Substitutions in a minibinder against a Flavobacterium Hpt domain-containing protein

The target was an Hpt domain-containing protein from Flavobacterium, possibly just one domain of it: MEEPNFTYLNSLTAGDKAFEEKILKIIITEFPEEKNLYLNNIILNKLDQAANNVHKIKHKISLLGLEQSYGLASQHELNLINDNSILHEDFTEILNTINRFLKEL

The starting design was a minibinder of 64 residues: DDDDEDDEEIEEILRMMALFARFADDMKPNPEGPSEEDRREIEFYMEILRHLARRLRRIMRRRR

Co-folded model of the target and the binder:
Amino acid sequence: MEEPNFTYLNSLTAGDKAFEEKILKIIITEFPEEKNLYLNNIILNKLDQAANNVHKIKHKISLLGLEQSYGLASQHELNLINDNSILHEDFTEILNTINRFLKEL
Amino acid sequence: DDDDEDDEEIEEILRMMALFARFADDMKPNPEGPSEEDRREIEFYMEILRHLARRLRRIMRRRR
Repeated sequence: MEEPNFTYLNSLTAGDKAFEEKILKIIITEFPEEKNLYLNNIILNKLDQAANNVHKIKHKISLLGLEQSYGLASQHELNLINDNSILHEDFTEILNTINRFLKEL
Repeated sequence: DDDDEDDEEIEEILRMMALFARFADDMKPNPEGPSEEDRREIEFYMEILRHLARRLRRIMRRRR
């Protein structure tokens, strides 16, 4: 399993700790809500809306250095647009991994 | 060599700027116009882009 990390974020901010903390605060604040919206839309079979949720979440996945997970999220988004949720279980595992990582901060 | 390190840094900054510009461009249109969430999302990408632009300007000033 690919693990979240700060390598990409550190590269982006290049030692600007205040900016790094600002980005991280946004991720910590927004990710739980975005995860909940995604899960609710899946339960309600609103796959177009779930694709919108994946679209927003995948950019946070990228910021957390999860390159392979970003690719999976992008394919999942396309699949959902085409009424196909085959990657849902795999995507949920990514969400759970991120959630655990953010709680340990 | 400092110039080689600067060239690598410039290239990396440009790649990151291209990525976040693409994120902004890939935002899905909302038939009712941009929501408050959409506005916050675009502002977030723009803040990153402005930060990267400031880094780029610092490097260019160093090379005078």

All the structures and effects described here came from computation, and none was measured in an experiment.

Candidate 1. If the binder were given the substitution histidine 51 to valine, the prediction ran, it would bind the target worse. In the starting design, our first baseline, His51 sat on the binder's second helix and rested against the target's Asp16 and Phe19. With valine there, the model could not place the binder with confidence. Valine is short and branches close to the backbone, so it probably could not cover the surface that the flat histidine ring had reached. We kept the baseline.

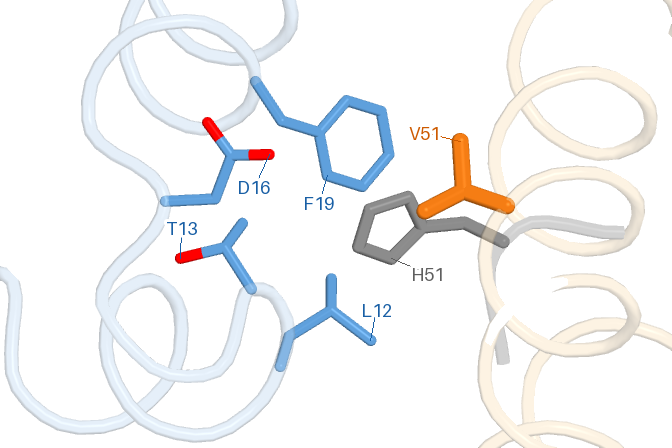
Histidine 51 to valine, with the old side chain in gray, the new one in orange, and the target's Leu12, Thr13, Asp16 and Phe19 in blue. In every panel, a dashed line is a polar contact in that particular model; the text counts only contacts that most of the models share.

Candidate 2. Phenylalanine 23 to tyrosine, phenylalanine 44 to tyrosine and histidine 51 to glutamate together appeared highly detrimental to predicted binding. In the baseline, Phe23 on the binder's first helix lay against the target's His59 and Tyr70, while Phe44 on the second helix nestled among the target's Ile23, Ile26 and Leu63. The variant gave no reliable complex to inspect. A hydroxyl among those greasy side chains could have been costly, as could a negative charge beside the target's Asp16, but we could not separate the three effects. None was retained.

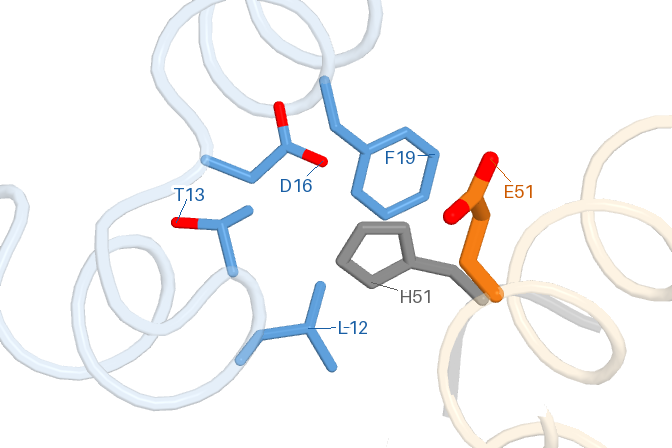
Histidine 51 to glutamate, overlaid on the earlier design's pose, with the target's Leu12, Thr13, Asp16 and Phe19.

Candidate 3. Next came the phenylalanine 44 to glutamine variant, and its computed binding was weaker than the baseline's. The binder's position again became uncertain, but this time we could attribute the loss to one substitution. Glutamine's amide needs hydrogen-bond partners, and the side chains of the target's Ile23, Ile26 and Leu63 offer none. The likely lesson was that this patch favored a large nonpolar group, and Phe44 stayed.

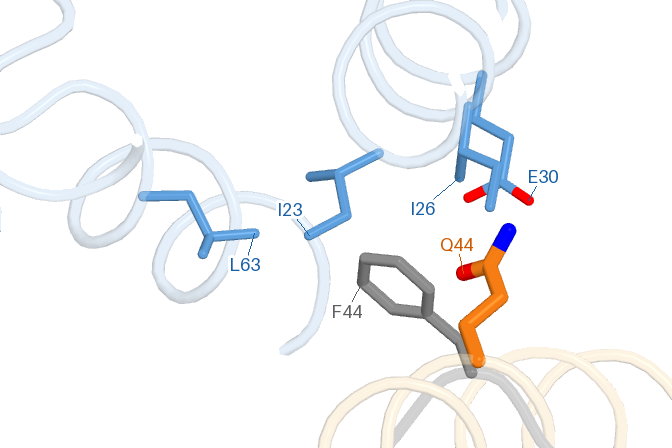
Phenylalanine 44 to glutamine, superimposed on the earlier pose, with the target's Ile23, Ile26, Glu30 and Leu63.

Candidate 4. Given histidine 51 to phenylalanine, the binder was expected to bind the target better. The new ring preserved the contacts with the target's Asp16 and Phe19 and also reached its Leu12 and Thr13, although the binder's neighboring Leu52 slipped off Leu12. Phenylalanine is flat like histidine, but larger and more hydrophobic, so it plausibly covered this surface more fully. That reading also fitted the result with the small valine. This design became the baseline.

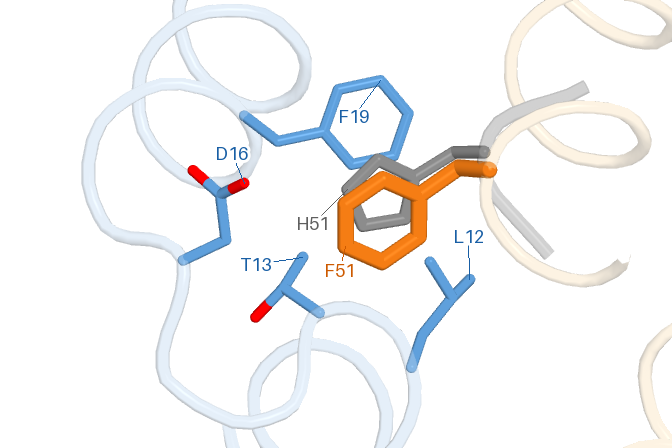
Histidine 51 to phenylalanine, beside the target's Leu12, Thr13, Asp16 and Phe19.

Candidate 5. Phenylalanine 23 to tryptophan appeared highly beneficial to binding in the model. The old ring had touched the target's His59 and Tyr70; the new one stayed on His59, left Tyr70, and lay across Ser62 and Leu63. Elsewhere, the binder's Leu52 returned to the target's Leu12 as Phe51 came off it, and the binder's Phe20 left the target's Tyr8. Tryptophan's broader ring system probably helped by extending the packing to Leu63, which the binder's Phe20 and Phe44 also touched. We carried Trp23 forward alongside Phe51.

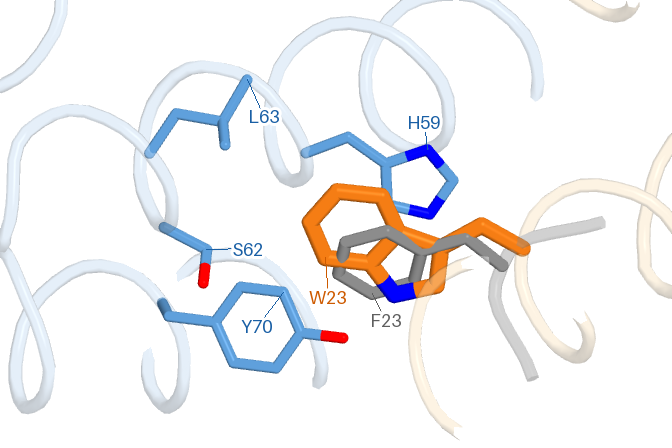
Phenylalanine 23 to tryptophan, with the target's His59, Ser62, Leu63 and Tyr70.

Candidate 6. This variant combined aspartate 26 to leucine, phenylalanine 44 to tyrosine and phenylalanine 51 to glycine, and its predicted binding was far weaker than the baseline's. No trustworthy arrangement of the two proteins emerged. Asp26, on the binder's first helix, had only grazed the target's His55, but both phenylalanines had been well engaged. Glycine removed the ring that covered the target's Thr13, Asp16 and Phe19, and it also tends to destabilize helices. Tyrosine again brought a polar group to a hydrophobic patch. Either could have contributed, and all three substitutions were dropped.

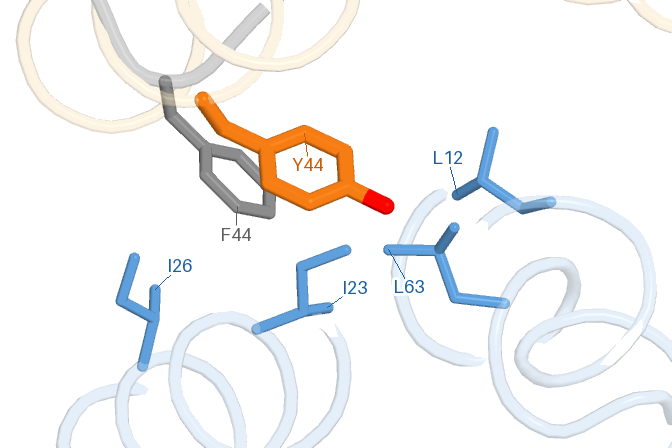
Phenylalanine 44 to tyrosine, laid over the earlier pose, with the target's Leu12, Ile23, Ile26 and Leu63.

Candidate 7. With phenylalanine 20 to tyrosine, the binder would likely bind worse, according to the model. Phe20, on the first helix, had pressed against the target's Leu12 and Leu63. Tyrosine did the same, and it also contacted and hydrogen-bonded to the target's Tyr8. However, the binder's Trp23 lost touch with Leu63. The new bond may not have repaid that disturbance and the cost of stripping water from a hydroxyl. An added hydrogen bond was thus no guarantee of improvement, and we stayed with Phe20.

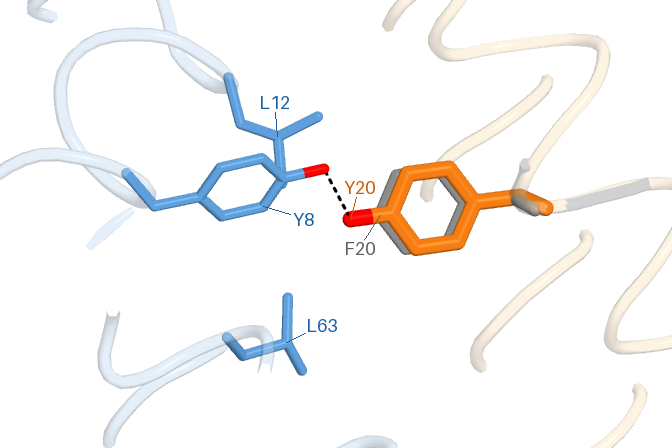
Phenylalanine 20 to tyrosine, near the target's Tyr8, Leu12 and Leu63.

Candidate 8. Isoleucine 48 to phenylalanine appeared severely detrimental to modelled binding. Ile48 lay on the binder's second helix, between Phe44 and Phe51, and fitted against the target's Leu12 and Phe19. After the substitution, the docking was too uncertain to interpret. Both side chains are hydrophobic, so shape was the likelier problem: a rigid ring may not have fitted a space already flanked by rings. The baseline kept its isoleucine.

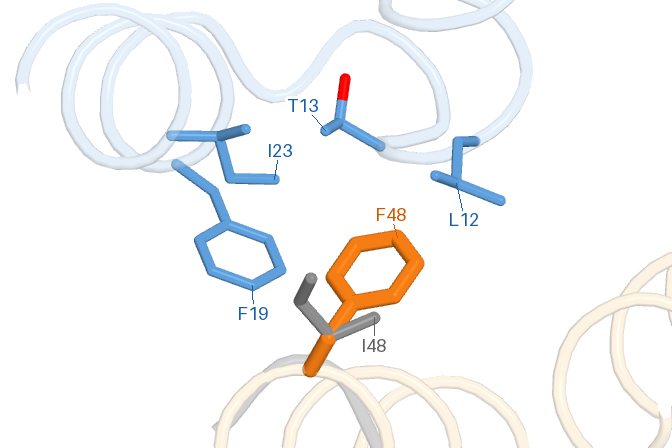
Isoleucine 48 to phenylalanine, with the target's Leu12, Thr13, Phe19 and Ile23.

Candidate 9. We then assessed the phenylalanine 51 to leucine variant, whose predicted binding fell far below the baseline's. Leucine still met the target's Thr13 and Phe19 but no longer reached Asp16. The binder's Ile48 also separated from Phe19, while its Glu41 gained contact with the target's Lys56. Taken with valine and histidine, this suggested that hydrophobicity alone was insufficient at position 51, and that a broad, flat face mattered too. Phe51 remained.

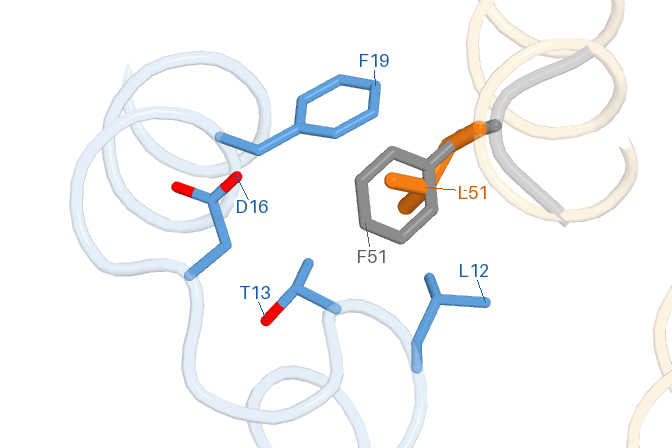
Phenylalanine 51 to leucine, alongside the target's Leu12, Thr13, Asp16 and Phe19.

Candidate 10. If given methionine 16 to tryptophan, tryptophan 23 to serine and phenylalanine 44 to leucine, the binder was expected to bind far worse. On its first helix, Met16 had touched the target's Leu12, and Trp16 added Ser11 and Tyr8, hydrogen-bonding to the latter. But the binder's Ser23 merely brushed the target's His59, and its Leu44 held only Ile26, giving up Ile23 and Leu63. The binder's Glu47 also stopped packing against the target's Phe19 and Lys22. Losing two central rings probably outweighed any gain at position 16, though no substitution here was tested alone. The baseline stood.

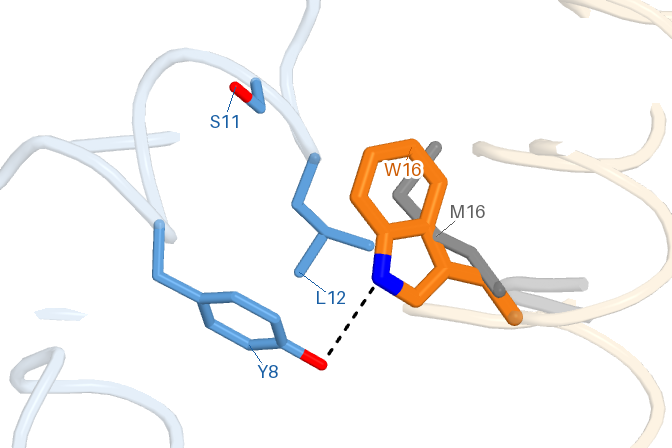
Methionine 16 to tryptophan, with the target's Tyr8, Ser11 and Leu12.

Candidate 11. Proline 29 to alanine, glutamate 37 to threonine and glutamate 41 to asparagine together appeared beneficial to computed binding. Position 29, on the binder's first helix, made no lasting contact with either side chain. On the second helix, Glu37 had only skimmed the target's Lys56, and Glu41 its Lys56 and His59. Now the binder's Thr37 hydrogen-bonded to the target's Glu33, and its Asn41 to Glu34 and Lys60. The binder's Asp26 also settled against the target's His55 with a hydrogen bond, and its Met27 met Lys56. Neutral polar groups plausibly suited this mixed-charge surface because they can donate as well as accept hydrogen bonds, while removing proline may have eased the helix. We could not divide the credit, and all three entered the baseline.

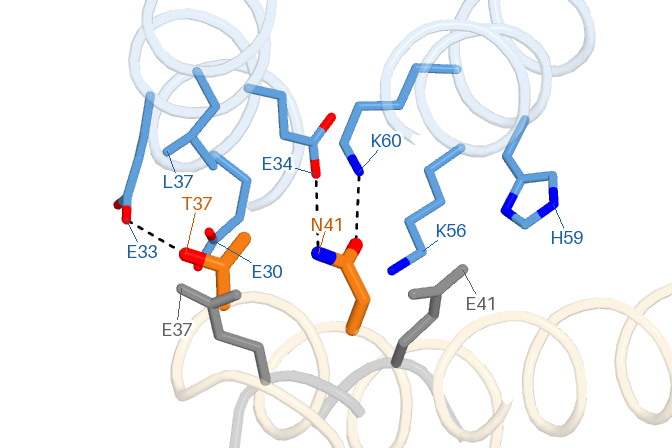
Glutamate 37 to threonine and glutamate 41 to asparagine, with the target's Glu30, Glu33, Glu34, Leu37, Lys56, His59 and Lys60.

Candidate 12. For the glutamate 32 to aspartate variant, predicted binding was on par with the baseline's. This position lay in the loop between the binder's helices, and neither residue touched the target consistently. Shortening the side chain while preserving its charge presumably changed little that the target could sense. We retained Glu32.

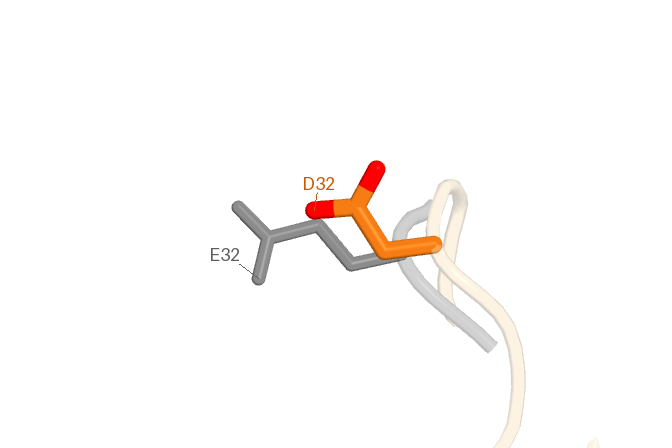
Glutamate 32 to aspartate, with no target residue near enough to show.

Candidate 13. Given aspartate 3 to arginine, the binder was expected to bind much as before. The position lay near the beginning of its first helix and had no stable contact with the target in either form. Even a charge reversal apparently mattered little this far from the interface, and it was not adopted.

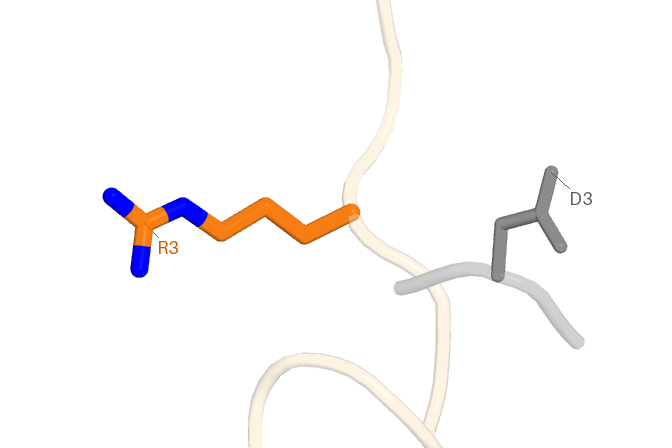
Aspartate 3 to arginine, with the old binder laid onto the new pose and no target residue close enough to draw.

Candidate 14. Arginine 40 to asparagine appeared inconsequential for predicted binding. Arg40, on the binder's second helix, had leaned on the target's Glu30 and formed salt bridges with Glu30 and Glu33. Asparagine stayed against Glu30 and hydrogen-bonded to it, while the binder's Thr37 traded its bond to Glu33 for contact with Glu34. Salt bridges compete with water and often yield little net benefit, which may explain why a neutral partner did about as well. The baseline kept Arg40.

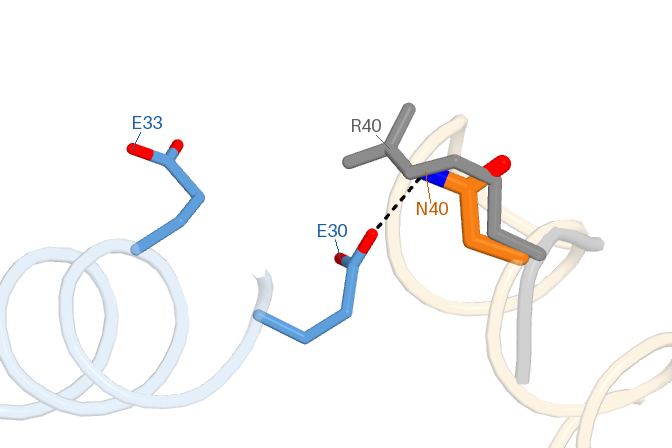
Arginine 40 to asparagine, with the target's Glu30 and Glu33.

Candidate 15. Here the variant carried methionine 16 to phenylalanine, phenylalanine 20 to tyrosine and methionine 27 to leucine, and its modelled binding was much weaker than the baseline's. The binder's Phe16 spread from the target's Leu12 onto Tyr8 and Ser11, and its Leu27 touched Lys56 as methionine had. Its Tyr20 hydrogen-bonded to the target's Tyr8 and His59 but left Leu63. Meanwhile, the binder's Trp23 lost the target's Ser62 and Leu63 and picked up Lys58. That echoed candidate 7, suggesting that tyrosine had again disturbed the packing around Leu63, although the other substitutions may have shared the blame. We kept none of them.

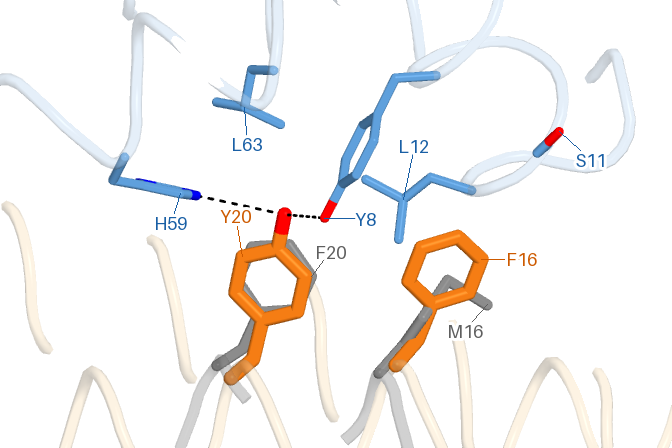
Phenylalanine 20 to tyrosine and methionine 16 to phenylalanine, with the target's Tyr8, Ser11, Leu12, His59 and Leu63.

Candidate 16. With aspartate 26 to glutamate, aspartate 38 to glutamate and leucine 52 to methionine, the binder would likely bind far worse, the model indicated. In the baseline, the binder's Asp26 hydrogen-bonded to the target's His55 and His59. On the second helix, Asp38 made a salt bridge with the target's Lys56, and Leu52 rested on its Leu12. The variant could not be positioned reliably, so no new contacts explained the loss. Each substitution preserved the chemistry but lengthened the side chain, which hinted that reach mattered at one or more of these sites. The baseline was unchanged.

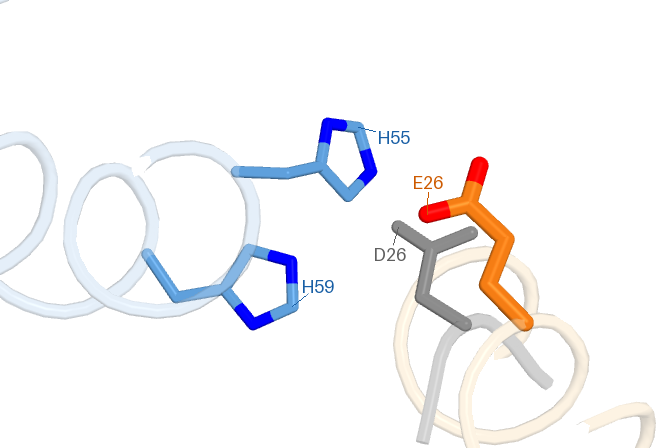
Aspartate 26 to glutamate, overlaid on the earlier pose, with the target's His55 and His59.

The best design overall was candidate 11: DDDDEDDEEIEEILRMMALFARWADDMKANPEGPSETDRRNIEFYMEILRFLARRLRRIMRRRR

It carried Trp23, Ala29, Thr37, Asn41 and Phe51. Its interface was modelled with confidence, and it was predicted to bind far better than the starting design.

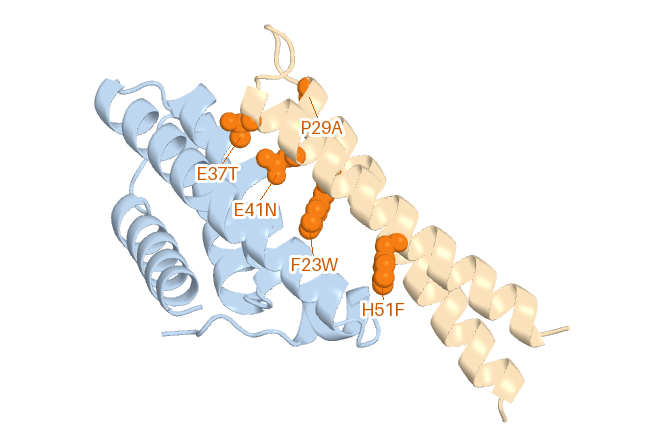
The whole final complex, with the target in pale blue, the binder in pale orange, and the side chains that differ from the start as orange spheres.

So what did this target want? The predictions favored closely fitted hydrophobic packing above all. On the binder, that meant tryptophan at 23 against the target's His59, Ser62 and Leu63, and phenylalanine at 51 over its Thr13, Asp16 and Phe19. It also meant keeping phenylalanine at 20 for the target's Leu12 and Leu63, phenylalanine at 44 for its Ile23, Ile26 and Leu63, and the more compact isoleucine at 48.

On the polar side, the predictions favored neutral hydrogen-bonding residues at binder positions 37 and 41, tested only together with Ala29, and supported leaving the short aspartates at 26 and 38 facing the target's histidines and Lys56. Positions 3, 32 and 40 tolerated the substitutions tried. What the predictions advised against was adding polar groups at 20 or 44, replacing the ring at 51 with a smaller aliphatic side chain, or putting a ring at 48.